# A minibinder against an Actinoplanes anti-sigma factor antagonist

Target, the anti-sigma factor antagonist (possibly a single domain of it): MRITTRHDDDATRLVLAGDLDMATTAVLDDSVTAVLTTTRPRRLVIDAEGLAFCDSSGIHALMRARDRAQRQGTSFVVANPVGIARRTLEITGLLDVLTTATPPAES

Starting minibinder, 67 residues: MRERAEALAEEIAEKLAKGKFDEETRYLLLQIKSFIEDMIESGIIDGEFWQERFNEIERNFKKIINQ

Structure prediction before any mutation:
């Protein structure tokens, strides 16, 4: 798992490449922690176009990221899931949840 | 809700043992089962949000095995 961080005006985009599973969820967790504690953007976008696989551990990591962003008032969305990773999100009932942007806090 | 989730995970395990599925379908069923088991273990199965997710998982599982 490799993550490339890109910054826009009020958004940070984490571009995922590879597999999100039990061996790699810490990479995502650490990147999200750094974004939420250092950059503190209004919007956090997880770009999943390069996400090749996502198992149940990966789904939980994405939900943790969503939860942590929401608590801080940062808008969260997963963008561009494809292939088997998309289907895994779909069959667990979380595709629509993760691909719908959460509202940012008013401030 | 815990009893429903445990029963569904057990049913998925039974279908995986007895059923003939292609590799992708077997993978997806395993991910559903693992996700349910994690929900049970973590205790997050309660609450309206997670109950709705479980209902959707159950529907998706039924679609897969009834094809």
């Amino acid at each position: 798992m490799r993550i490339t961080t890109r910054h826009d005006d009020d958004a940070t985009r984490l571009v995922l490449a590879g597999d999100l599973d039990m061996a790699t969820t810490a990479v995502l967790d650490d990147s999200v922690t750094a974004v939420l504690t250092t950059t503190r953007p209004r919007r956090l976008v997880i770009d999943a176009e390069g996400l090749a696989f996502c198992d149940s551990s990966g789904i939980h990591a994405l939900m943790r990221a969503r939860d942590r962003a929401q608590r801080q008032g940062t808008s969260f969305v997963v963008a561009n899931p494809v292939g088997i990773a998309r289907r895994t999100l779909e069959i667990t009932g979380l595709l629509d949840v993760l691909t719908t942007a959460t509202p940012p806090a008013e401030s | 809700m815990r009893e429903r989730a445990e029963a569904l995970a057990e049913e998925i395990a039974e279908k995986l043992a007895k059923g003939k599925f292609d590799e992708e379908t077997r993978y997806l069923l395993l991910q559903i089962k693992s996700f349910i088991e994690d929900m049970i273990e973590s205790g997050i199965i309660d609450g309206e949000f997670w109950q709705e997710r479980f209902n959707e998982i159950e529907r998706n599982f039924k679609k897969i095995i009834n094809q």

## The site

The binder starts with helices 2 and 3 against the target. On helix 2, Glu24, Tyr27, Leu28 and Ile32 follow the target helix carrying Ile84, Arg87 and Ile91, while Gln31 and Phe35 reach toward target Ser56. Helix 3 runs past target Met63 and Val97, across the target loop at Gly93 and on to target Ile91.

All structures here, and all gains or losses in binding, are computed estimates rather than measurements. Each mutant is built on and compared with the current lead, the best design up to that point. Residues belong to the binder unless marked as the target's.

## The two binding helices and their surroundings

Engineered into the starting design, phenylalanine in place of Glu24, methionine in place of Gln31 and leucine in place of Phe35 are predicted to loosen binding greatly. Originally, Glu24 forms a salt bridge with target Arg87, Gln31 hydrogen-bonds to the backbone of target Ser56, and Phe35 lies among target Ser56, Ile59, His60, Thr92 and Leu94. The mutant cannot be placed reliably on the target. Losing polar bonds and an aromatic ring together is a plausible cause, and the starting design remains the current lead.

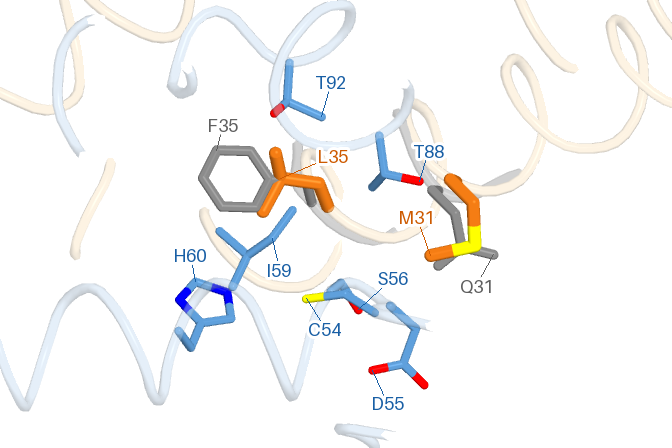
Leucine in place of Phe35 and methionine in place of Gln31 near target Ser56, His60 and Thr88, with old side chains gray, new ones orange and target residues blue. Here and below, any dashes link polar atoms that lie close in one sampled model; a bond that most other predictions lack is treated as absent in the text.

For alanine in place of Glu52, leucine in place of Phe54 and leucine in place of Ile64, the affinity prediction is an improvement over the current lead. Leu64 packs against target Ile91, whereas Ile64 has no lasting contact, and Arg53 loses touch with target Val97. Positions 52 and 54 stay off the interface. Extra nonpolar cover for target Ile91 may help, as may the tendency of alanine and leucine to form helices. All three mutations carry forward.

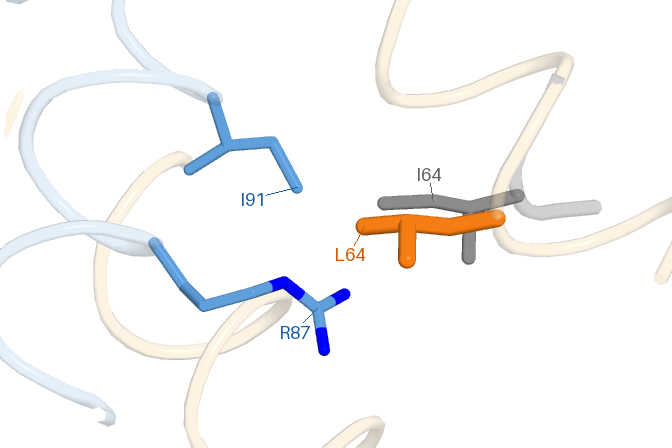
Leucine in place of Ile64, with target Arg87 and Ile91.

With leucine in place of Arg53, leucine in place of Ile57 and phenylalanine in place of Asn60, predicted affinity is sharply reduced. In the current lead, Arg53 hydrogen-bonds to the target backbone at Gly93, Asn60 does so at target Glu90 and Ile91, and Ile57 rests on target Thr92. No dependable model of the mutant complex emerges, but hydrocarbon side chains cannot make those bonds, which may explain the loss. The mutations are dropped.

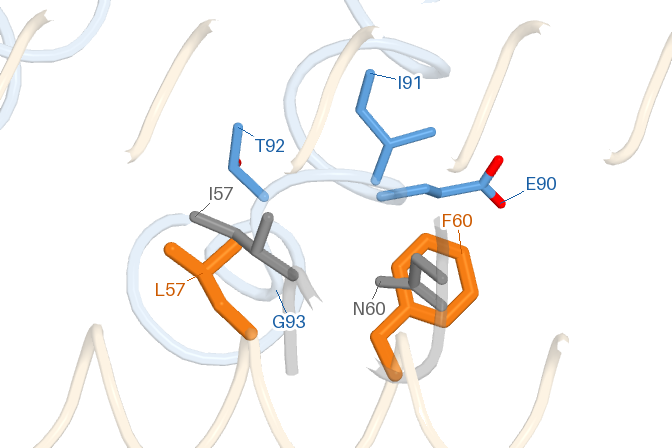
Phenylalanine in place of Asn60 and leucine in place of Ile57, beside target Glu90 through Gly93.

The mutant with isoleucine in place of Tyr27, asparagine in place of Ser34 and isoleucine in place of Lys62 shows better predicted binding. Position 27 still meets target Ile84, position 34 still only grazes target Ser56, and position 62 has no stable partner. Nearby, Gln31 moves its hydrogen bond from the backbone of target Ser56 to that of target Cys54 and gains contact with target Phe53, while Asp38 stops packing against target His60. Helix 2 may sit a little better, though no single mutation can be credited. This mutant becomes the current lead.

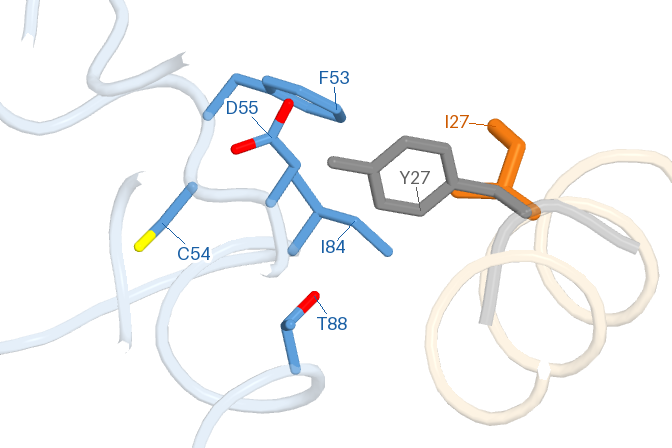
Isoleucine in place of Tyr27, with target Phe53, Cys54, Asp55, Ile84 and Thr88.

Added to the current lead, valine in place of Ile36 and leucine in place of Asn55 tighten modelled binding. Neither position makes sustained contact with the target before or after. However, Gln31 gains a hydrogen bond to target Thr88, and Trp50 settles against target His60 and Met63. The benefit is presumably indirect, perhaps through the packing of the binder's own helices. Both mutations are kept.

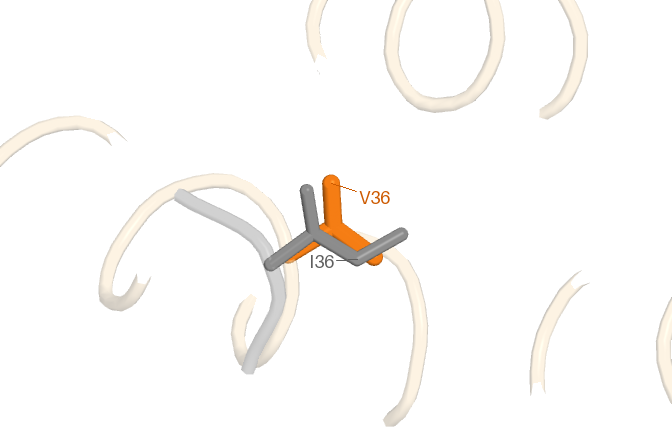
Valine in place of Ile36, with no target residue near enough to draw.

## The target's Gly93 loop and the helix leading into it

For serine in place of Arg53 and aspartate in place of Glu56, the affinity estimate is a steep decline from the current lead. Arg53 lies along target Gly93 and Leu94 and bonds to the backbone of the former. Ser53 bonds to the backbone of target Thr92 instead and loses that packing. Asp56 still touches target Gly93, but Gln31 loses its bond to target Thr88. Serine seems too short to cover the loop, and neither mutation is kept.

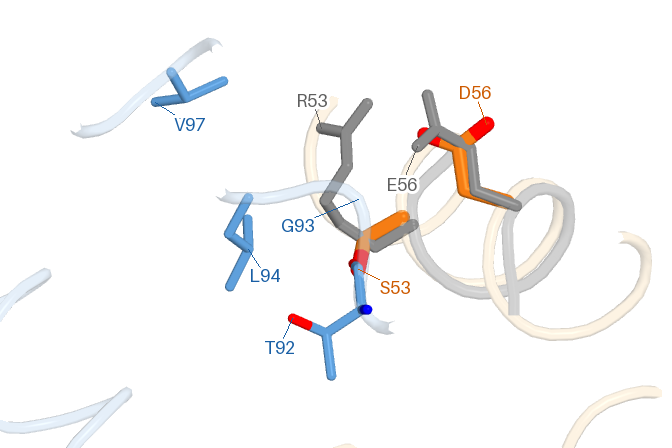
Serine in place of Arg53 and aspartate in place of Glu56, with target Thr92, Gly93, Leu94 and Val97.

Computed affinity with glutamine in place of Leu28 and leucine in place of Phe49 is much lower. In the current lead, Leu28 sits against target Ile84, Arg87 and Ile91, and Phe49 against target Met63, Leu94 and Val97. The mutant's position is too uncertain to assign contacts. A polar group on one largely nonpolar patch and a smaller side chain on the other could each contribute, and the current lead stands.

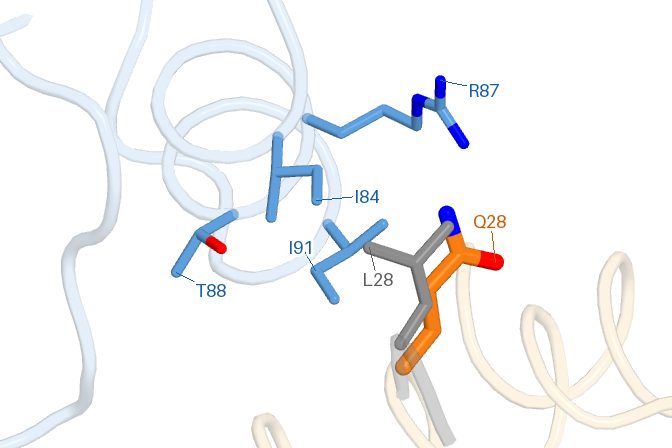
Glutamine in place of Leu28, with target Ile84, Arg87, Thr88 and Ile91.

The mutant carrying aspartate in place of Glu24, valine in place of Leu28 and serine in place of Arg53 shows far poorer predicted binding and is set aside. Asp24 lacks the salt bridge to target Arg87 and only brushes target Ile84. Val28 keeps target Arg87 and Ile91 but misses target Ile84, and Ser53 again trades its loop contacts for the backbone of target Thr92. Gln31 also loses its bond to target Cys54 and its packing against target Thr88. All three replacements are shorter, which suggests that reach matters.

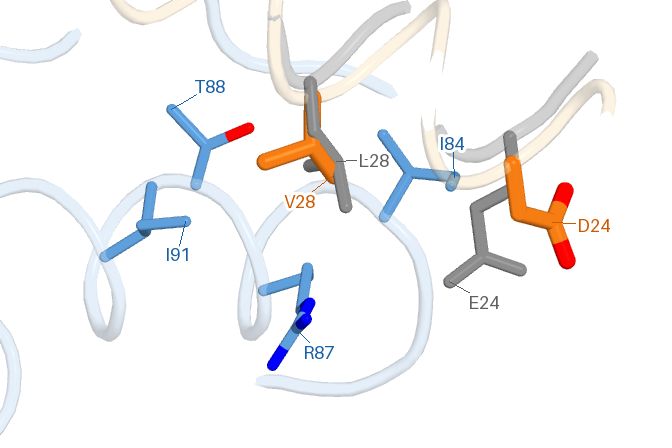
Valine in place of Leu28 and aspartate in place of Glu24, with target Ile84, Arg87 and Ile91.

Built into the current lead, histidine in place of Leu28 and threonine in place of Ile32 are expected to weaken binding severely. Both original side chains press on target Ile91, whereas His28 meets only target Arg87 and Thr32 hardly reaches target Ile91. The binder shifts: Phe35 picks up target Asp55, Thr88 and Ile91, Glu24 and Ile27 leave target Ile84, and the Glu24 salt bridge breaks. Polar side chains probably hold this nonpolar ridge poorly. The pair is discarded.

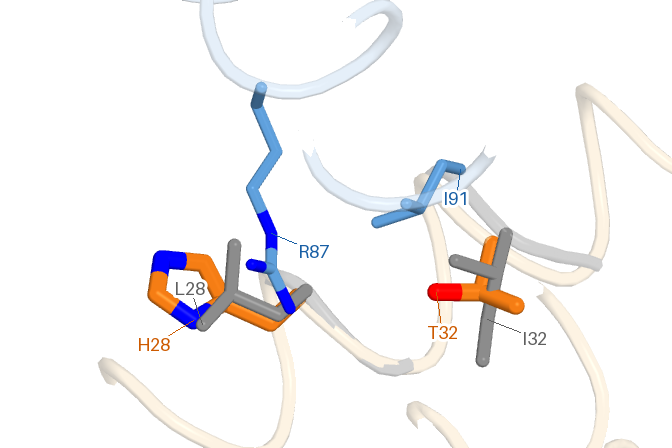
Histidine in place of Leu28 and threonine in place of Ile32 near target Arg87 and Ile91, with the old binder overlaid on the new pose.

For leucine in place of Phe49 and leucine in place of Asn60, the prediction is a large drop in affinity, so the current lead is unchanged. Phe49 covers target Met63, Leu94 and Val97, and Asn60 hydrogen-bonds to the backbone of target Ile91. Leucine offers less surface than the first and cannot bond like the second. Either could matter, but the mutant gives no trustworthy bound structure to check against.

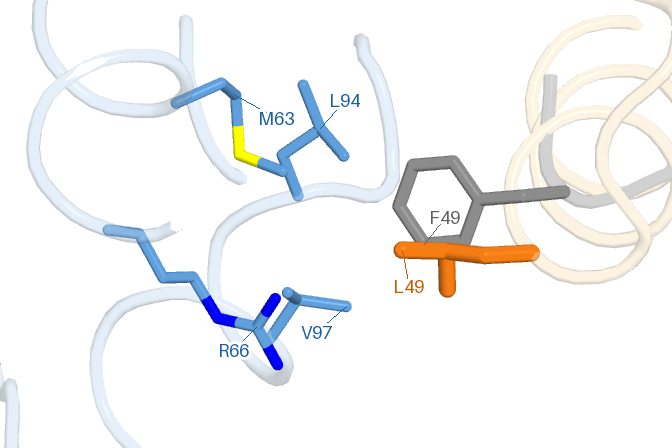
Leucine in place of Phe49, with target Met63, Arg66, Leu94 and Val97.

## The centre of the interface and its flanks

With lysine in place of Glu24, glutamate in place of Gln31 and alanine in place of Ile57, modelled affinity is reduced. Lys24 still touches target Ile84 but cannot pair with target Arg87. Glu31 bonds to the backbone of target Ser56, giving up the bonds to target Cys54 and Thr88 and the contact with target Phe53, possibly because it lacks glutamine's hydrogen-bond donor. Ala57 leaves target Thr92 and only skims target Ile91, while Phe35 loses target Ser56 and His60. None of the three carries forward.

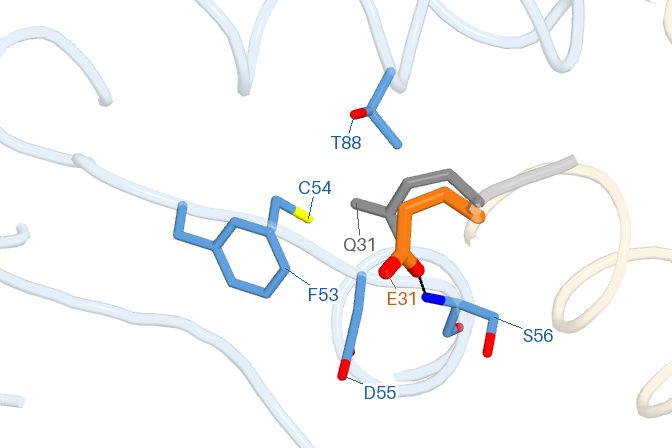
Glutamate in place of Gln31, with target Phe53 through Ser56 and target Thr88.

The mutant combining isoleucine in place of Phe35, glutamate in place of Phe49 and glutamine in place of Asn60 shows much weaker computed binding and is not kept. Its placement on the target is unresolved. Likely costs are losing the ring among target Ile59, His60 and Leu94 and bringing a charge to target Met63 and Val97. The longer amide at position 60 may also fit the backbone of target Ile91 less well.

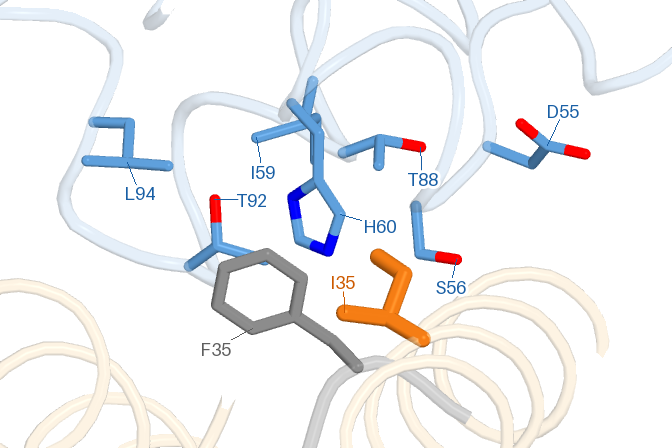
Isoleucine in place of Phe35, with target Ser56, Ile59, His60, Thr92 and Leu94.

Introduced together, leucine in place of Ile32, leucine in place of Arg53 and threonine in place of Ile57 loosen predicted binding. Leu32 keeps target Ile91 and adds target Thr92, and Asn60 gains a bond to the backbone of target Glu90. Leu53 preserves the packing against target Gly93 and Leu94 but not the hydrogen bond. Thr57 makes only glancing contact, and Phe35 comes away from target Ser56 and His60. The losses apparently outweigh the gains, and the current lead stays.

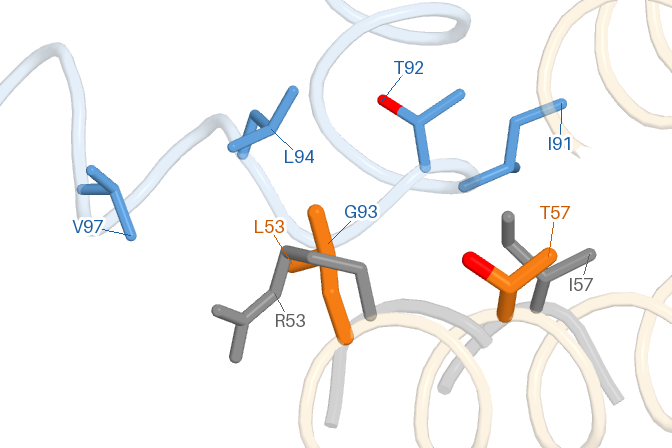
Leucine in place of Arg53 and threonine in place of Ile57, with target Ile91 through Leu94 and target Val97.

For leucine in place of Ile32 and tyrosine in place of Glu56, the computed result is a decline in affinity from the current lead. Position 32 meets target Ile91 and position 56 meets target Gly93, just as before, so the contacts do not explain the decline. Both mutations are dropped.

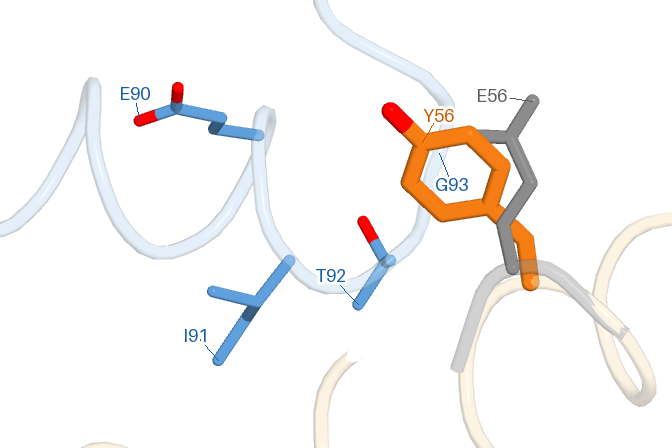
Tyrosine in place of Glu56, beside target Glu90 through Gly93.

Expected affinity with glutamine in place of Phe35 and lysine in place of Glu56 is greatly reduced. Gln35 hydrogen-bonds to target Ser56 and keeps target Ile59 and Thr92, but loses target His60 and Leu94. Gln31 loses its contact with target Phe53 and its bonds to target Cys54 and Thr88. New interactions include a salt bridge from Lys56 to target Asp96 and hydrogen bonds from Asp38 to target His60 and from Arg53 to the backbone of target Thr92. These seem unable to make up for the aromatic packing and the Gln31 bonds, and the mutant is set aside.

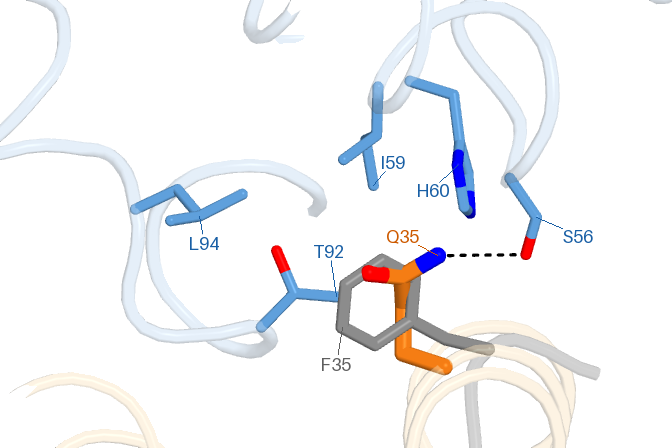
Glutamine in place of Phe35, with target Ser56, Ile59, His60, Thr92 and Leu94.

The mutant with lysine in place of Glu24 and glutamine in place of Leu28 shows far poorer modelled binding and is not retained. Lys24 keeps no lasting contact, perhaps repelled by target Arg87, and Gln28 meets only target Arg87 and Ile91. Positions 24, 27 and 28 all leave target Ile84, and Gln31 loses target Phe53 and Cys54. Trp50 gains target Leu94 and Asn60 bonds to the backbone of target Glu90, but this appears insufficient to offset the losses along helix 2.

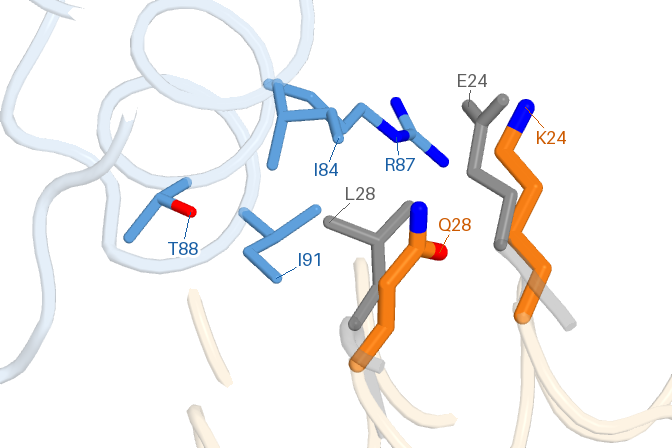
Glutamine in place of Leu28 and lysine in place of Glu24, with target Ile84, Arg87, Thr88 and Ile91.

## The whole interface

The best design overall: MRERAEALAEEIAEKLAKGKFDEETRILLLQIKNFVEDMIESGIIDGEFWQARLLEIERNFIKLINQ

It carries Ile27, Asn34, Val36, Ala52, Leu54, Leu55, Ile62 and Leu64 as its mutations. It is predicted to bind far better than the starting design, and its interface is modelled with confidence.

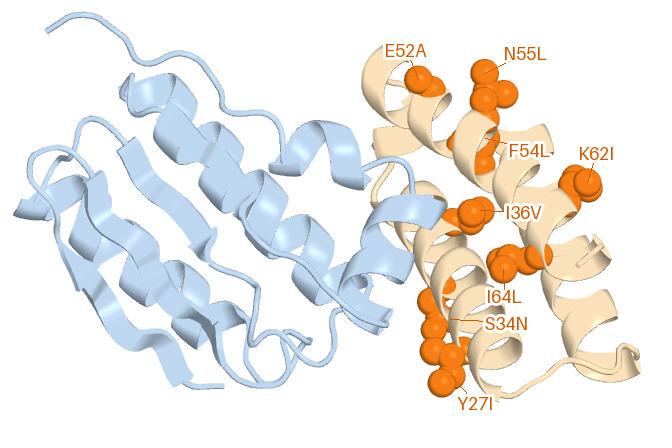
The final complex, with the target pale blue, the binder pale orange and side chains that differ from the start as orange spheres.

The predicted gains come from mutants that preserve the central contacts and alter the rim or positions off the interface. Because every mutant combines mutations, preferences at single positions are inferences.

The predictions favor aromatic rings at position 35, against target Ile59, His60 and Leu94, and at positions 49 and 50, around target Met63. They favor sizeable aliphatic side chains along target Ile84, Ile91 and Thr92, supplied by Ile27, Leu28, Ile32, Ile57 and possibly Leu64. They also favor polar groups with suitable reach: Glu24 for target Arg87, Gln31 for target Cys54 and Thr88, and Arg53 and Asn60 as donors to the target backbone at Gly93 and Ile91. They argue against shortening these side chains, putting polar groups on the nonpolar patches, replacing the hydrogen-bond donors with hydrocarbons, or facing target Arg87 with a positive charge.